# Fitting a minibinder to a Bacillaceae PH domain

The binder covers a surface made mostly of beta strands on a PH domain-containing protein from Bacillaceae, where aromatic and aliphatic side chains lie among charged and polar ones. The binder itself is a helical protein of 85 residues.

Target sequence: MLISHPYIKVNRKIMNNEQHLIEIEENLVLYKDKVISASDYFHLQDVLDMSFKSISGDSGFLYLHTNRGVFSFHTKTNPVEFIHFYHHLKEKR

Starting binder: NLRERVILYFSELLQAENEEEYEEIAEEMSEEEAELVLKLIEEEGSMEFRNPEAQRSFRRMMAALRKFLKRFIRRRRREGSSSSQ

Predicted starting complex, target first:
């Protein structure tokens, strides 16, 4: 494990005919050869790009462009170091 | 609060894999919430990726979401207008 960054996963539950949004904290984990989330496993070669845009303060969305499409991760803190490690791995000599 | 819920709806739409999931999420949004989500889509659409293919793919995804939400809001306004039928 090189670095991890927490993100929020949202679950929707119906109680008493009303919907409730439940936030669950998970981790996105970078290894030298892979990126792992709570739900997905990506070989590093299949992650083509990674970028973040803040929406409120340090909070925002981290986007992974992969061979399976775009995956988004809602983060409460800026994942600047996580992205830095990722780009370093992709640009190594 | 309203802003936090709008952000959470946006998060769910980004995670959805098909239009059926889009519909399920949208059914729970008020018209005001849906319009605010559209605003977020516009703002997020300015995001830049290093890889040009990634940027095109991202913009395509955002355009699809925007198109879906605009269609959904128009349909719901028609139904919600309660034109006496």
């Amino acid at each position: 494990m090189l670095i991890s960054h927490p993100y929020i996963k949202v679950n929707r539950k119906i109680m008493n005919n009303e919907q409730h949004l439940i936030e669950i904290e998970e981790n996105l984990v970078l290894y030298k050869d892979k990126v792992i989330s709570a739900s997905d496993y990506f070989h590093l070669q299949d992650v083509l790009d990674m970028s973040f845009k803040s929406i409120s303060g340090d909070s925002g969305f981290l986007y992974l462009h992969t061979n399976r499409g775009v995956f988004s991760f809602h983060t409460k803190t800026n994942p600047v170091e996580f992205i830095h490690f990722y780009h370093h791995l992709k640009e190594k000599r | 609060n309203l802003r936090e819920r709008v952000i959470l709806y946006f998060s769910e739409l980004l995670q959805a894999e098909n239009e059926e999931e889009y519909e399920e999420i949208a059914e729970e949004m008020s018209e005001e919430e849906a319009e605010l989500v559209l605003k977020l889509i516009e703002e997020e659409g300015s995001m830049e990726f290093r890889n040009p293919e990634a940027q095109r793919s991202f913009r395509r995804m955002m355009a699809a979401l925007r198109k879906f939400l605009k269609r959904f809001i128009r349909r719901r306004r028609r139904e919600g207008s309660s034109s006496s039928q």

All structures and binding outcomes here are computed predictions, not laboratory measurements. Each step makes replacements in the baseline, the best binder so far, and they carry forward only if the variant outperforms it.

## Helices 1 and 3 against the strands

Problem: What does E44M do in helix 3?

Solution: It underperforms in silico. Methionine still rests against target K53 and Y63 but lacks glutamate's hydrogen bond to Y63. Keeping a long side chain there without that bond may be the cost.

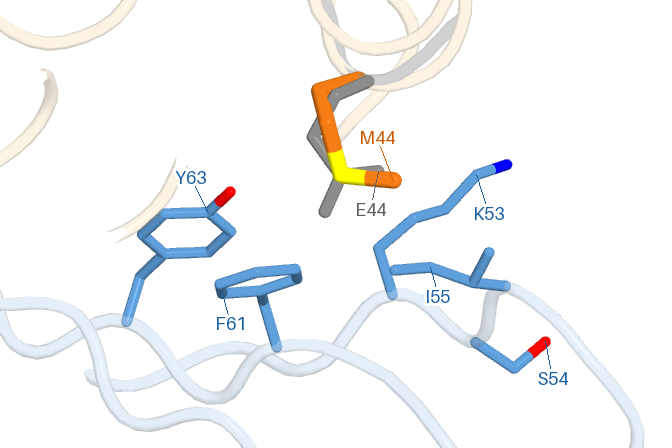
E44M is shown with target K53 and Y63, the old side chain in gray, the new in orange and target residues in blue. Dashes in these pictures mark polar contacts in a single prediction; only those that persist from model to model count as bonds in the text.

Problem: How does helix 1 respond to R3K, L8N and E12Q?

Solution: The variant ties with the baseline. Binder position 3 shifts its hydrogen bond from the target's I55 backbone to S56, N8 largely loses leucine's contact with target L21 and E23, and Q12 hydrogen-bonds to target R12 in place of a salt bridge.

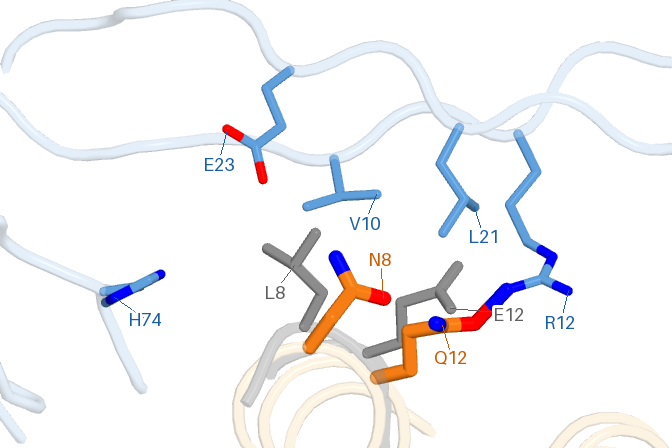
L8N and E12Q appear with target V10, R12, L21 and E23.

Problem: What follows from L14Y in helix 1, M47L in a loop and S57T in helix 4?

Solution: Together they underperform. Binder Y14 and T57 reach target V70, but position 14 leaves target F61 and position 47 leaves target F52. Losing those aromatic partners may outweigh the gains.

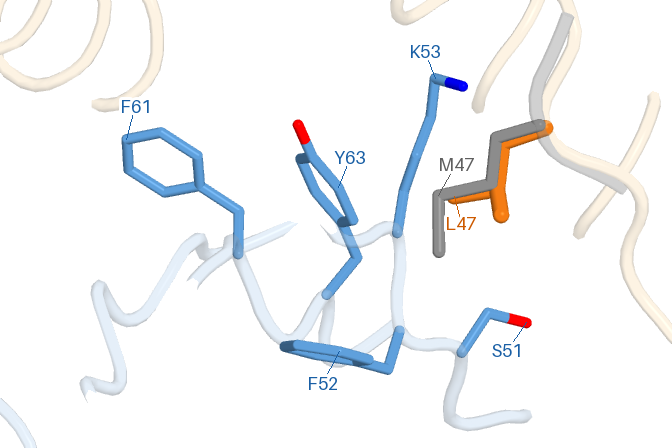
M47L is drawn beside target S51, F52, K53 and Y63.

## Helix 2, the loops and the aromatic patch

Problem: Does I25V in helix 2 make a difference?

Solution: Performance is essentially unchanged. Both side chains only graze target R12, so removing one carbon probably disturbs little.

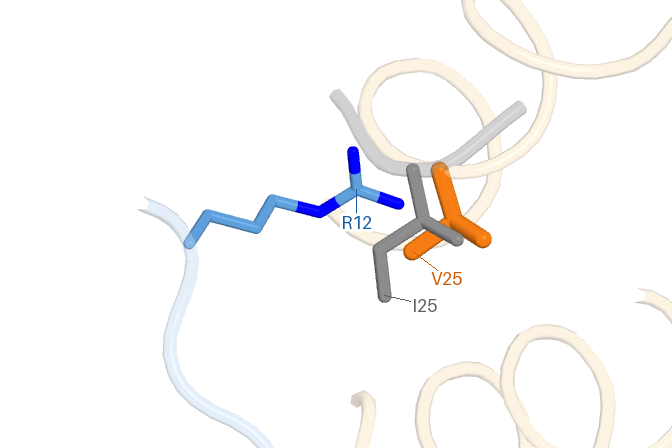
I25V is shown near target R12.

Problem: What happens with L14R and the loop replacements E28D and E48T?

Solution: This design underperforms by a wide margin, and its position on the target cannot be reliably predicted. Binder L14 normally lies against target F61, Y63 and S72. A charge on that largely aromatic patch is a plausible cause, though the step does not isolate it.

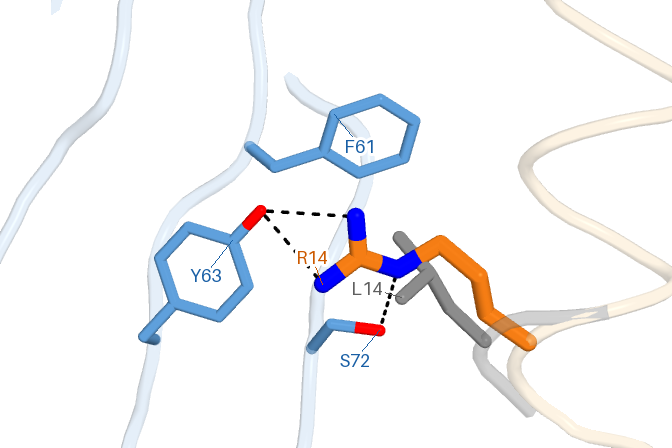
L14R appears with target F61, Y63 and S72.

Problem: How do E17K and E28D in the loops fare with F58Q in helix 4?

Solution: They outperform in silico, and all three enter the baseline. Binder D28 forms a salt bridge with target R12, whereas glutamate lies against it and hydrogen-bonds to target Q19. Binder Q58 keeps contact with target Y63, and K17 brushes target V70 and F71. The charge pairing may help, but no single replacement can take the credit.

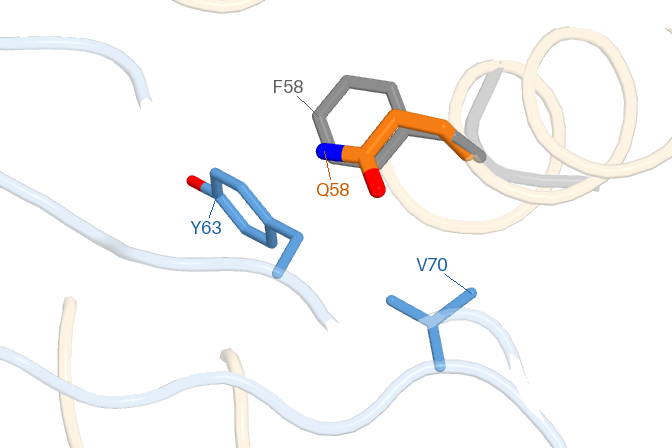
F58Q is drawn with target Y63 and V70.

Problem: What does L14M do alone?

Solution: It underperforms the new baseline. Methionine meets the same target residues, F61, Y63 and S72, while binder E48 loses a backbone hydrogen bond to target S51 and binder M61 leaves Y63. Branched leucine may seat this region better than flexible methionine.

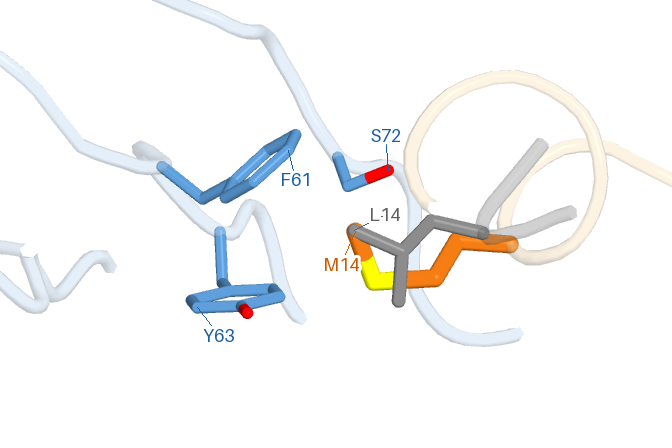
L14M sits beside target F61, Y63 and S72.

Problem: What comes of L8Y and F10S in helix 1, with N51Q in a loop?

Solution: The trio underperforms heavily. Binder Y8 hydrogen-bonds to target R12, which loses its salt bridge with binder E12. Serine at position 10 still touches target F61 but offers much less nonpolar surface, while Q51 preserves the contacts with target D49. The helix replacements seem the likelier causes.

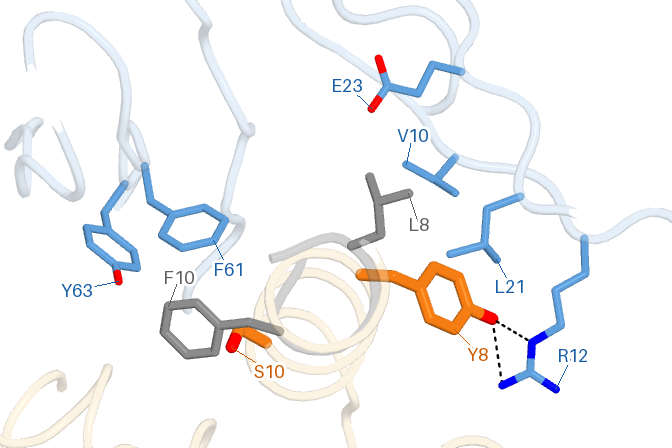
L8Y and F10S are shown with target V10, R12, L21 and F61.

## The loop leading into helix 4

Problem: How does L14M fare alongside M47A and F49V?

Solution: In silico, the set falls far below the baseline. Binder M47 and F49 together cover target D49 through K53, plus Y63 and H65. Alanine hardly reaches the target, valine retains only D49 and H65, and M14 keeps only Y63. Shrinking the loop's hydrophobic side chains probably adds to the cost of L14M.

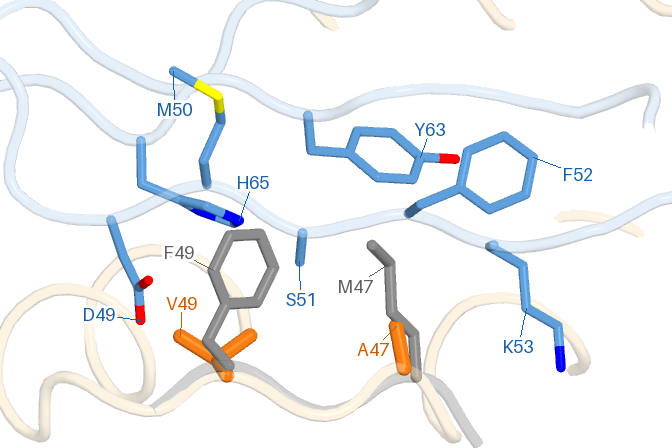
F49V and M47A appear with target D49, S51, F52, Y63 and H65.

Problem: What about R50N, A54E and S57Y, where the loop meets helix 4?

Solution: The design underperforms greatly, with no dependable predicted placement. In the baseline, binder R50 touches target H87 and pairs with target E91, while A54 fits against target D49 and H65. Removing the positive charge, or crowding a glutamate against acidic D49, could explain the result.

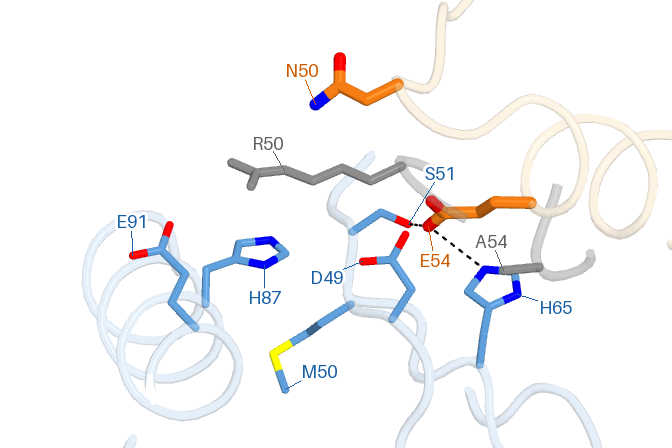
A54E and R50N are drawn with target D49, H65, H87 and E91.

## Along helix 1

Problem: What is the effect of E12V?

Solution: It outperforms in silico and is carried forward. Valine keeps contact with target V10 and gives up the salt bridge to target R12, which pairs with binder E24 instead. Binder I25 and D28 gain hydrogen bonds to target Q19. A small nonpolar side chain seems to suit V10 while letting the helix 2 region engage.

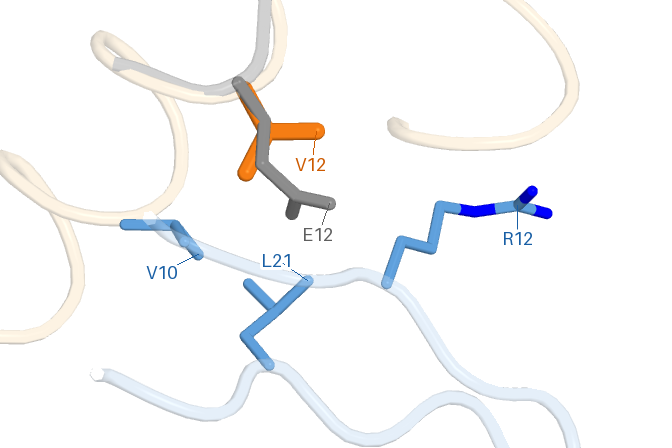
E12V is shown beside target V10, R12 and L21.

Problem: How does R3Q compare?

Solution: It comes out level. Arginine's hydrogen bond to the target's I55 backbone disappears, and binder F10 gains contact with I55. That bond appears dispensable.

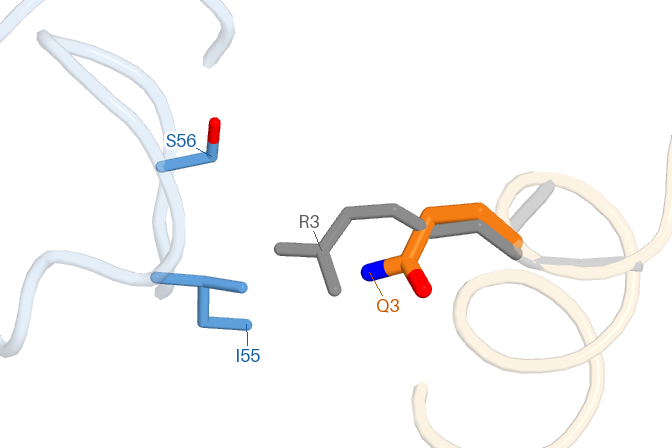
R3Q appears near target I55 and S56.

Problem: What results from I7R and S11L, with E53Q in helix 4?

Solution: The variant underperforms sharply, and its placement becomes uncertain. In the baseline, binder I7 and S11 both lie against target F61, with I7 also meeting target I55 and H74, while E53 has no lasting contact. Added charge and bulk near F61 may spoil the fit.

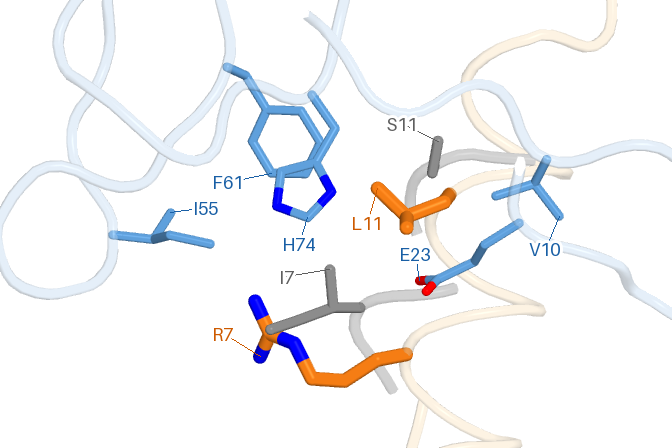
S11L and I7R are drawn with target I55, F61 and H74.

## Across the central strands and their edges

Problem: Where do L14I, E24D and E44Q, in three different helices, leave the design?

Solution: It roughly matches the baseline. Binder I14 keeps target F61 and S72 but loses Y63, and the shorter D24 loses the salt bridge to target R12. Binder Q44 retains the Y63 hydrogen bond and adds bonds to the target backbone at K53 and S54, perhaps compensating.

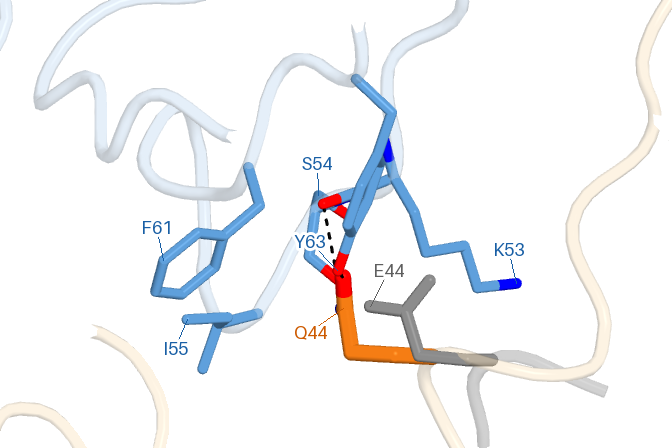
E44Q is shown with target K53, S54 and Y63.

Problem: And if E44Q comes with S11D and D28S?

Solution: Again performance holds steady. Binder D11 still touches target F61, S28 still hydrogen-bonds to target Q19, and Q44 bonds to target Y63 and the K53 backbone. These polar side chains seem to fill much the same roles as their predecessors.

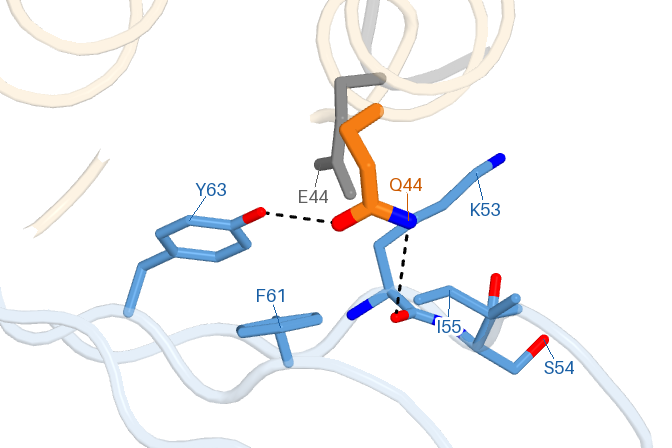
E44Q appears among target K53, I55, F61 and Y63.

Problem: What do R3Y and L8K in helix 1 do with L40F in helix 3?

Solution: They make no clear difference in silico. Binder positions 3 and 40 lose their hold on target I55, suggesting that these contacts matter little. Binder K8 stays against target L21 and E23, a pair that may suit lysine's nonpolar stem and charged tip.

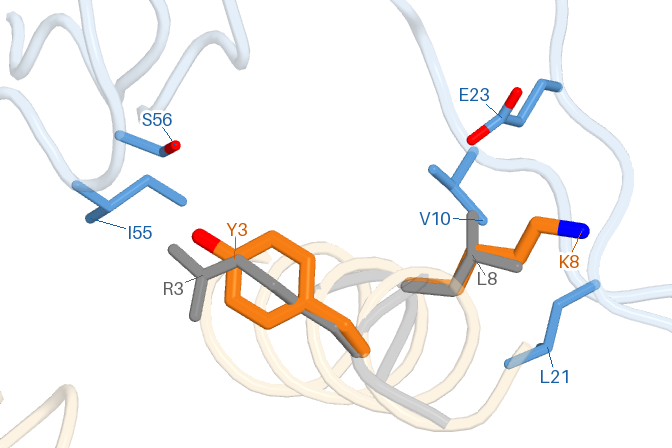
L8K and R3Y are drawn with target L21, E23, I55 and S56.

Problem: How do L14F, D28E and A54R perform together?

Solution: They underperform by a long way. Like tyrosine earlier, binder F14 leaves target F61 for V70 and F71. Binder E28 loses target Q19, and R54 reaches target L48 while the neighboring loop loses contact with target F52 and a backbone bond to D49. Larger side chains may displace the binder.

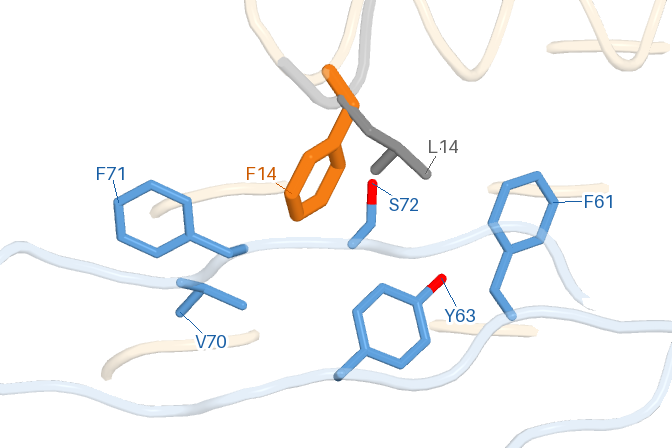
L14F is shown with target F61, Y63, V70 and F71.

Problem: What happens with E44A, plus E53Q and R74A in helix 4?

Solution: This combination outperforms in silico and becomes the baseline. Binder A44 touches target Y63 without the former hydrogen bond or K53 contact. Binder Q53 only skims target L48, and position 74 has no steady contact before or after. The contacts do not explain the gain.

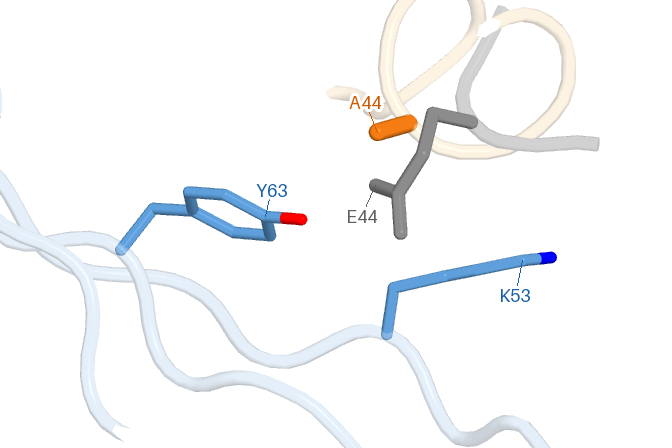
E44A appears beside target K53 and Y63.

Problem: What is the outcome of R5M and I7R in helix 1, with M47A in the loop?

Solution: The variant underperforms. Binder R7 trades target F61 and H74 for I55, A47 keeps only target Y63, and M5 merely grazes target L21. I7R and M47A each recur from an earlier losing set, which suggests a need for the original hydrophobic side chains, though neither is tested alone.

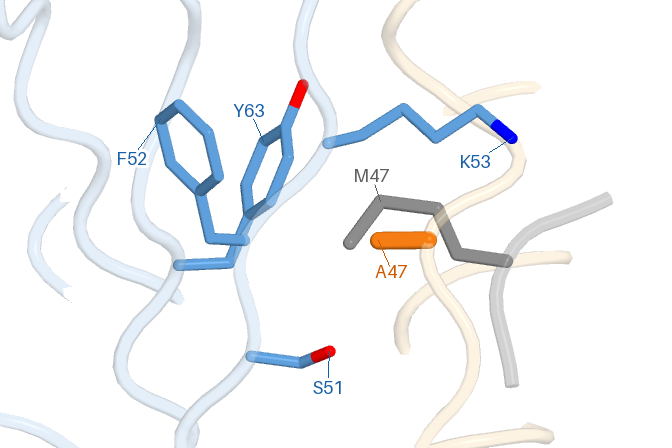
M47A is drawn with target S51, F52, K53 and Y63.

## The whole interface

The best design carries E12V, E17K, E28D, E44A, E53Q, F58Q and R74A. It far outperforms the starting binder in silico, and its interface is predicted with confidence.

Final binder: NLRERVILYFSVLLQAKNEEEYEEIAEDMSEEEAELVLKLIEEAGSMEFRNPQAQRSQRRMMAALRKFLKRFIARRRREGSSSSQ

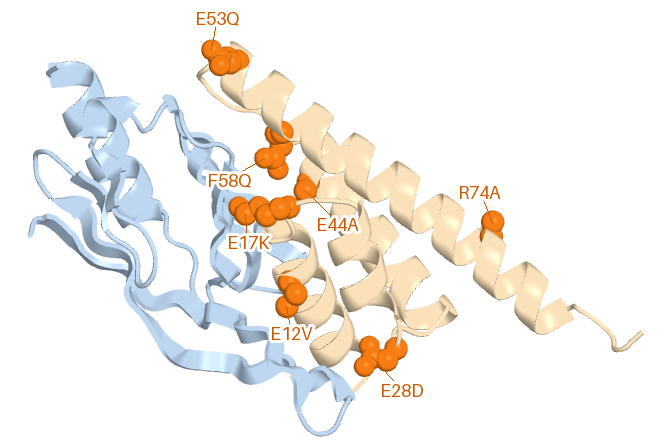
The final complex shows the target in pale blue and the binder in pale orange, with side chains that differ from the start as orange spheres.

The predictions favor well-sized hydrophobic side chains around target F61 and Y63: binder I7, F10 and L14 on helix 1, with M47 and F49 on the loop. That loop also makes backbone hydrogen bonds to target D49 and S51, followed by a small A54 against target H65. At the other edge, the predictions favor valine at binder position 12 against target V10, with acidic E24 meeting target R12 and a short polar residue at 28 meeting target Q19. Position 44 can do without its hydrogen bond, accepting alanine in combination, although methionine fares worse.

The predictions disfavor methionine at binder position 14. On the less direct evidence of combined replacements, they also argue against aromatic or charged residues at 14, arginine at 7, smaller side chains at 10, 47 or 49, and long charged ones at 54.